The target is a LytTr DNA-binding domain-containing protein from Chitinophaga: MPTKGGIRKMINSNQIIYIKVHLTNSIIKFSDGHSLVMQLSLKQFEARLPPELFCRTHRNYIVCLDHVISVAESHIAVTAEKEGIPLSENYKKNFYSHFIVI

The starting binder is a nanobody: QWQLVESGGGLVQAGGSLRLSCTASGFTVSINLMGWYRQTAGNEREWVAFIARSGRITYADSVEGRFTISRDNAKNTVYLQMNSLKPEDTAVYYCAASIFDPARLSFPQYWGQGTPVTVSS

In silico complex, binder last:
């Protein structure tokens, strides 16, 4: 069931784990296990989401960086989710750049 | 060598409180995702609380409102304040750190040895 309230509120409360493509729409996956279907593409999400908090990892996935636990075999482990989030080769440089400390 | 040391576990009656501590050596808690997991006998470890590099916090539904994660950067320590404890909170509690290795382009997770918590009815 979709939640009421703006996506900004969900971002501020750190509830969004990842966003994936679903048919012609996108699914937002939340830390409490529920999902919200939205009529936005991942490109439209990227333009709207804070880039310091969200990162495209695959043509079909955006991940919340604050939920990233580890990366194994090009799949990202995240909080509150058993499924790995894919990290494809074309996205690795930008993804890892968020974690490099000078 | 990287090390996580938990302390503060023990026996407590239902309704009571405990404060777990996790002190890190060899890395800095403030620049890594830090968290608490717990494990009951015969079950997989389940996450309890995370504090992200950004300082943003996430709790499992079963503990939200009762547990508080925090960190003290000066002591390189992460805490789990557990209030209103229930018998179902009985578990071994583990501190974990997610640490990016830029030289190997790897992102391993590291664990402490665990601290047992028993909540009696």

The site spans a target strand carrying Ile69 to Val71, a helical turn at Asp66 and His67, and an aromatic patch at Tyr96 and Phe99. The binder's CDR2 loop engages target Asp66 through Ala52, Ser54 and Arg56, while its CDR3 loop covers the strand and the patch. All structures and binding outcomes here are computational predictions, not measurements. Residues are numbered sequentially along each chain, without an antibody scheme.

The predicted effect of L33P+I57L+T58I on binding is strongly positive, and this variant becomes the parent sequence. Binder positions 33 and 57 give up only marginal contacts. Ile58 loses threonine's hydrogen bond to target Asn14 but still rests against target His67. Nearby, binder Trp47, Phe50 and Arg53 gain packing while Arg56 loses some contacts. These exchanges do not clearly explain so large a gain.

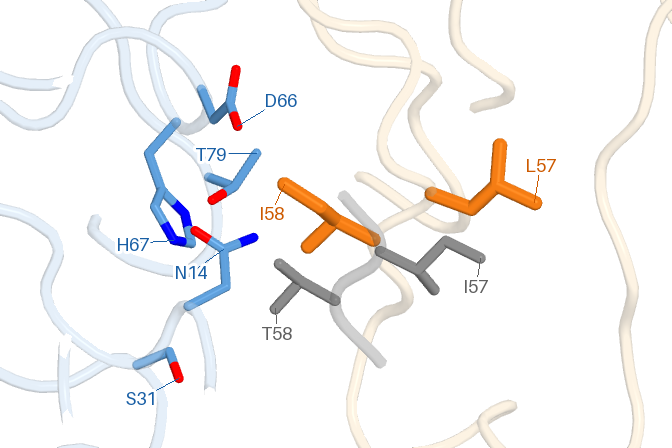
T58I and I57L are shown with old side chains gray, new ones orange, and target residues including Asn14 and His67 blue. Dashes in these pictures mark polar contacts in a single prediction; the text goes by what most predictions agree on, which may be fewer bonds.

The binder next receives F100L+F107P, and the outcome is a steep decline in predicted binding, with no reliable pose. Both phenylalanines lie against target Phe99 in the parent, and Phe107 also pairs its backbone with target Val71. Proline lacks an amide hydrogen and may disrupt that pairing.

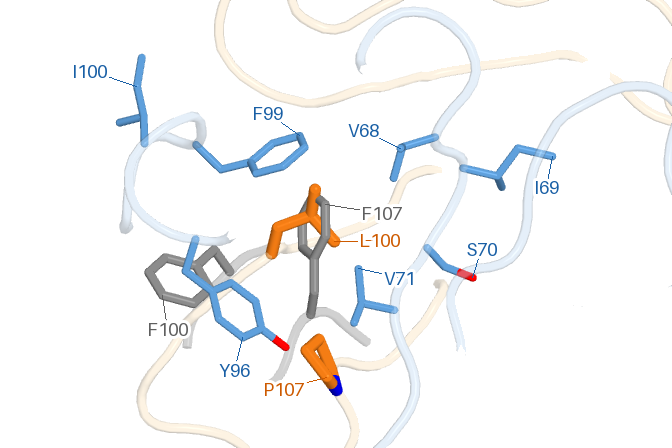
F107P and F100L are shown with target Val71, Tyr96 and Phe99.

The S54T+S98R+F100M variant is predicted to bind far less well than the parent sequence. Its placement is uncertain. In the parent, Ser54 hydrogen-bonds to target Asp66 and Ser98 to the backbone of target Ile69. Larger residues may not fit there, and methionine lacks the ring that Phe100 offers the aromatic patch.

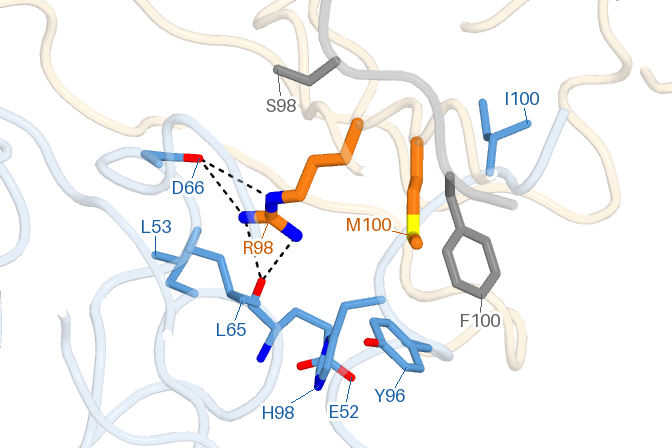
F100M and S98R appear with target residues including Asp66, Tyr96 and Ile100.

With F107G+Q109T, computed binding comes out much weaker, and no dependable complex emerges. Binder Gln109 only grazes the strand, whereas Phe107 covers target Val68, Ser70, Val71 and Phe99. Removing that hydrophobic side chain is the likelier cause.

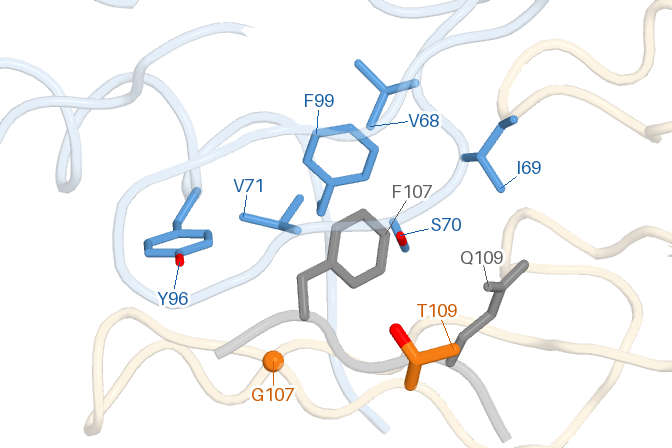
F107G and Q109T are drawn beside target Ile69, Ser70 and Val71.

F50N+R56G+P108L amounts to a large predicted setback. The pose shifts, and although binder Asn50 hydrogen-bonds to the backbone of target Ile69, binder Ser98 stops doing so. Gly56 cannot keep arginine's salt bridge to target Asp66, and position 50 no longer covers target Val68 or Thr79. Any of these losses could contribute.

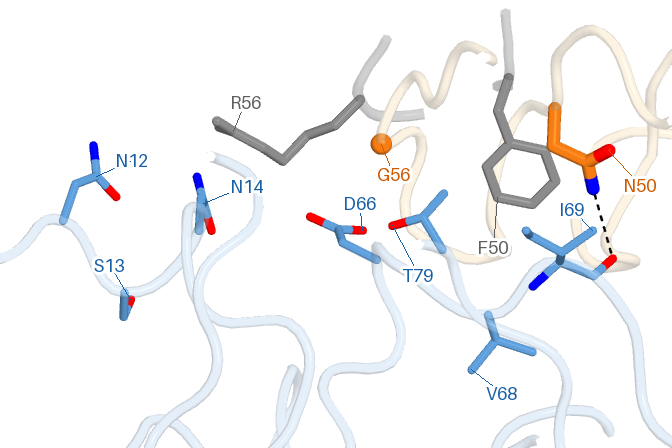
F50N and R56G are shown with target Asp66, Ile69 and Thr79.

The modelled effect of F50H+R53Y+L105S is neutral, so the parent sequence stays. Binder His50 retains packing with target Ile69 and Thr79 and adds hydrogen bonds to the target backbone at Asp66 and Val68. Tyr53 still meets target Phe99 but loses arginine's hydrogen bonds, and Ser105 keeps only its backbone bond to target Tyr96. Gains and losses may cancel.

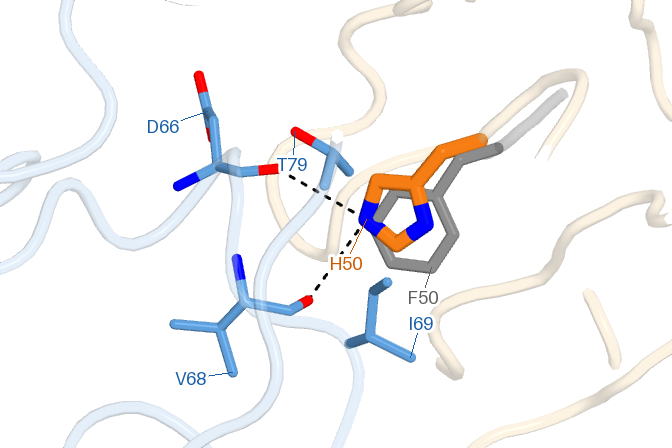
F50H appears among target Asp66, Val68, Ile69 and Thr79.

The binder is changed by R53V+S98V+F100W, and predicted binding declines sharply. The nanobody docks differently: Val53 moves to target Ile69 and Ser70, Val98 lacks serine's hydrogen bond, and Trp100 leaves the aromatic patch for target Ala72 and His75. The new contacts appear to be poor substitutes.

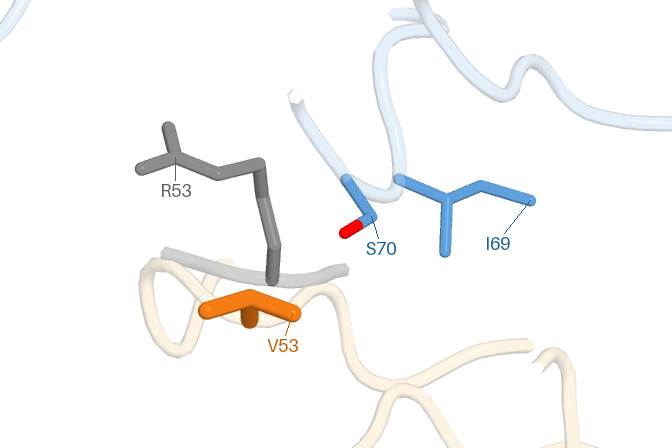
R53V is shown with target Ile69 and Ser70, the old binder laid onto the new pose.

The A52M+S54L+F100I variant falls far below the parent sequence in predicted binding and has no well-defined pose. Small Ala52 and Ser54 sit directly against target Asp66 in the parent. Bulky nonpolar replacements would plausibly crowd that carboxylate and deprive it of a hydrogen bond, while F100I removes an aromatic contact.

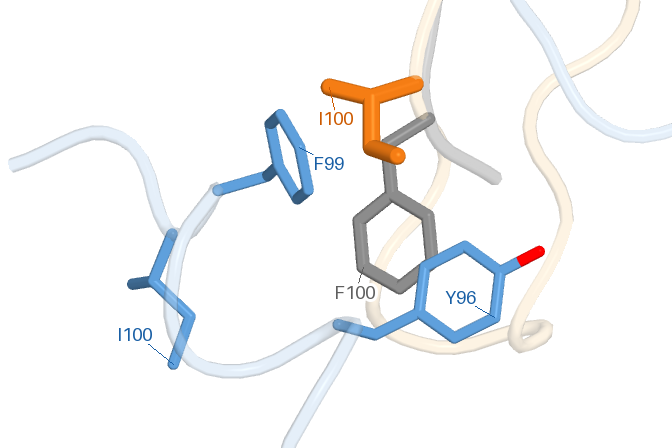
F100I is drawn with target Tyr96, Phe99 and Ile100.

With F50L+A52Y+F107D, binding is expected to be far weaker than for the parent sequence. No trustworthy pose is available, but Tyr52 may be too large beside target Asp66, and Asp107 would bring a charge against nonpolar target Val71 and Phe99.

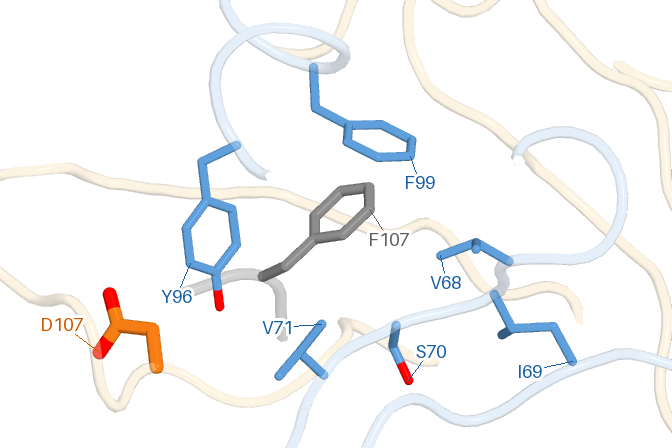
F107D is laid onto the parent's pose beside target Val68, Val71 and Phe99.

S106T+P108G+Q109E is a predicted setback. All three binder positions lose what were only glancing contacts. The more telling change may be indirect: neighbouring Phe107 loses its backbone hydrogen bond with target Val71, suggesting that the flanking residues help align this stretch of CDR3.

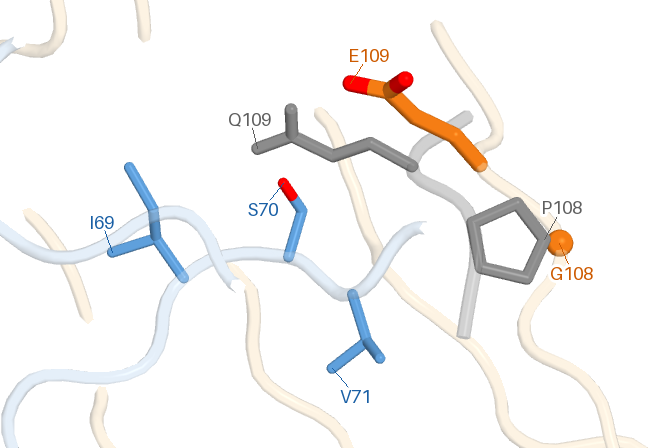
Q109E and P108G appear beside target Ile69, Ser70 and Val71.

The effect of P33L+F107I+P108G on predicted binding is positive, making this the new parent sequence. Restored Leu33 now meets target Ile69. Ile107 keeps the backbone bond with target Val71 and exchanges contact with target Val68 for Tyr96. A branched, strand-favouring side chain seems to suit this position, and Gly108 is tolerated here, although no mutation can be credited alone.

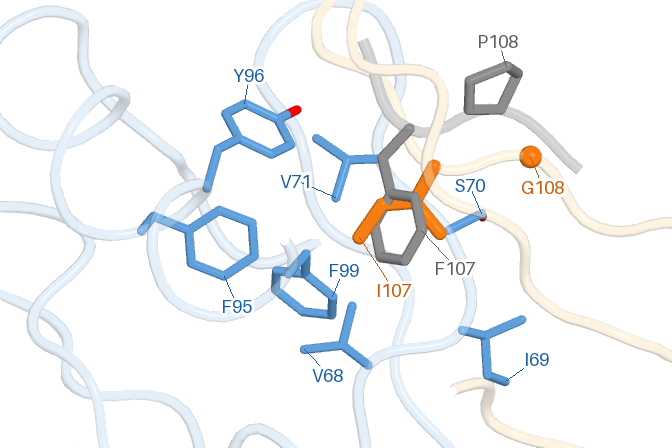
F107I and P108G are shown with target Val71, Tyr96 and Phe99.

R53L+I58W+S98T is introduced next, and the outcome is a large decline in computed binding. The complex cannot be placed reliably. Leu53 cannot reproduce arginine's hydrogen bond to the backbone of target His98, Trp58 adds bulk by target His67, and even threonine's extra methyl might crowd target Ile69.

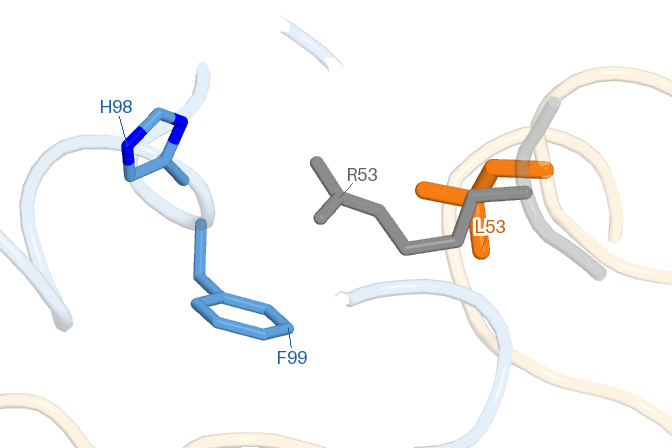
R53L is laid onto the parent's pose with target His98 and Phe99.

The L57T+L105G variant parallels the parent sequence in predicted binding and is not retained. Binder position 57 loses a backbone hydrogen bond to target Gln15, and Gly105 nearly lets go of target Tyr96. These contacts may be dispensable, or offset by new packing of binder Arg56 on target Asn14 and binder Ile107 on target Phe95.

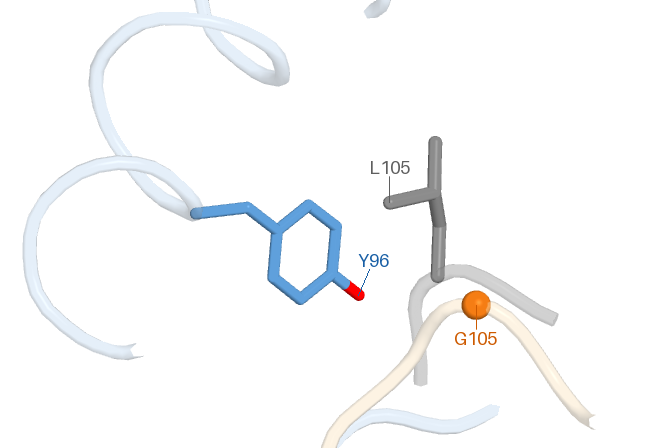
L105G is drawn beside target Tyr96.

With S54Y+S98M, modelled binding comes out far weaker, without a credible pose. Both mutations replace a compact hydrogen-bonding serine, one facing target Asp66 and the other the backbone of target Ile69. Since nothing else changes, at least one of these sites appears to need a small polar residue.

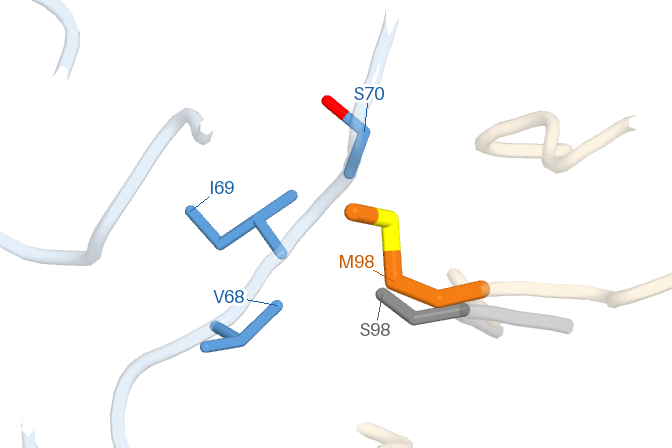
S98M is laid onto the parent's pose beside target Val68, Ile69 and Ser70.

I31N+F50L is a predicted improvement and becomes the parent sequence. Binder Asn31 settles against target Val101, which isoleucine only brushed, while Leu50 draws back from target Ile69 and Thr79. Binder Trp47 now reaches that threonine, and Arg56 regains its hydrogen bond to target Asn14. The smaller leucine may let its neighbours seat better.

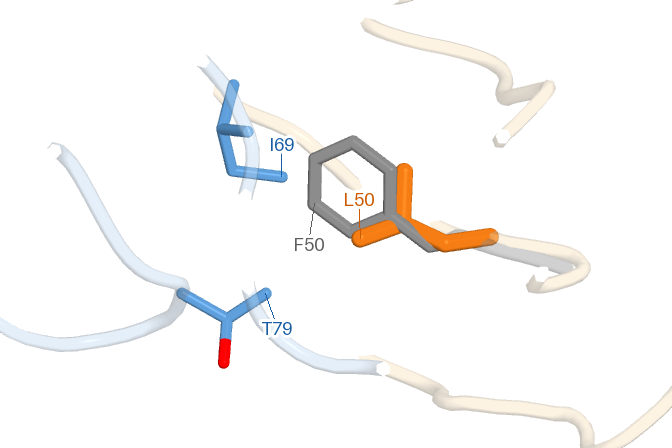
F50L appears with target Ile69 and Thr79.

The computed effect of L33H+S54M+I107V on binding is negative. Binder His33 trades packing on target Ile69 for contact with target Asp66 and a hydrogen bond to the backbone of target Leu65. Met54 forfeits serine's bond to that aspartate, and the shorter Val107 no longer reaches target Tyr96. The losses apparently outweigh the gains.

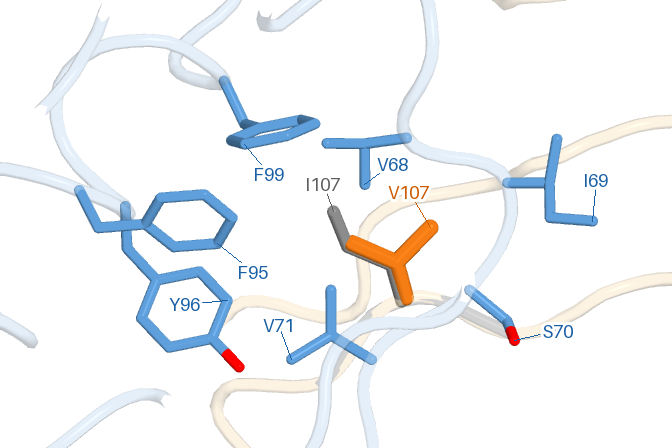
I107V is shown with target Val71, Tyr96 and Phe99.

The binder takes on L50G+A52G+R53A, and predicted binding drops steeply, leaving its position uncertain. These truncations remove the side chains with which Ala52 meets target Asp66 and Arg53 holds target His98 and Phe99. The added glycines may also loosen CDR2.

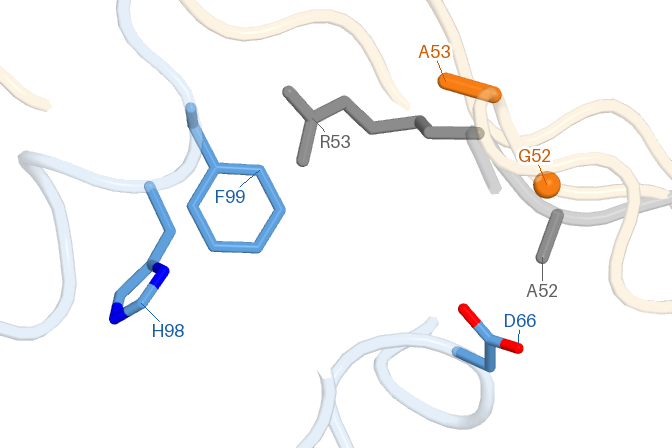
R53A and A52G are laid onto the parent's pose with target Asp66, His98 and Phe99.

The L33V+R56W variant greatly underperforms the parent sequence in predicted binding. Binder Trp56 lies against target Asn12 and Asn14, but lacks arginine's salt bridge to target Asp66 and its hydrogen bonds to target Asn14 and the Ile11 backbone. Packing seems a poor replacement for that polar network, though Val33 also loses contact with target Ile69.

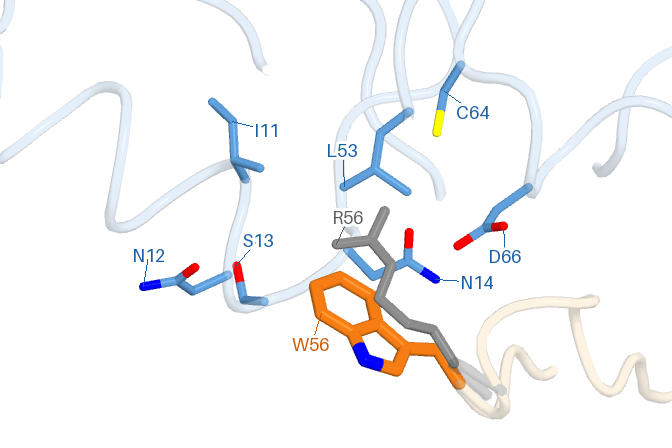
R56W is drawn among target Ile11, Asn12, Asn14 and Asp66.

The best design, predicted to bind far better than the start, carries I31N+F50L+I57L+T58I+F107I+P108G: QWQLVESGGGLVQAGGSLRLSCTASGFTVSNNLMGWYRQTAGNEREWVALIARSGRLIYADSVEGRFTISRDNAKNTVYLQMNSLKPEDTAVYYCAASIFDPARLSIGQYWGQGTPVTVSS

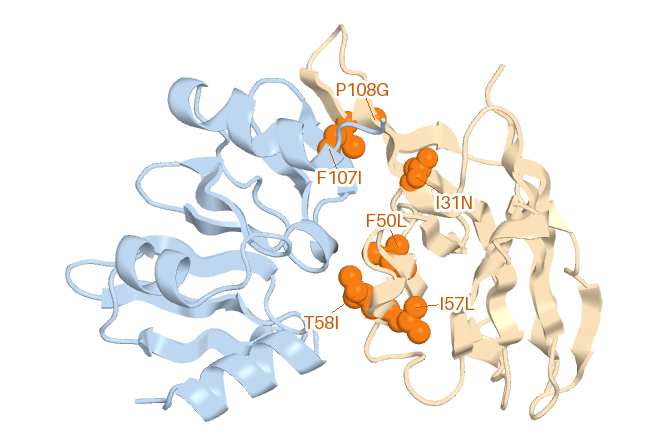
The final complex shows the target in pale blue and the binder in pale orange, with side chains that differ from the start as orange spheres.

The predictions favour a binder that meets target Asp66 with small residues and a positive charge, as Ala52, Ser54 and Arg56 do. Along the target strand, they favour a compact hydrogen-bonding Ser98 and a substantial hydrophobic residue at binder position 107, isoleucine or phenylalanine, with its backbone paired to target Val71. The aromatic patch is best served by binder Phe100, supported by Arg53. Every variant replacing Phe100 fares much worse, though always alongside other mutations.

Binder positions 50, 57, 105 and 108 allow more variety. The changes to avoid, as far as combined mutations can show, are added bulk at binder positions 52, 54 and 98, loss of arginine at 56, and proline, glycine or aspartate at 107.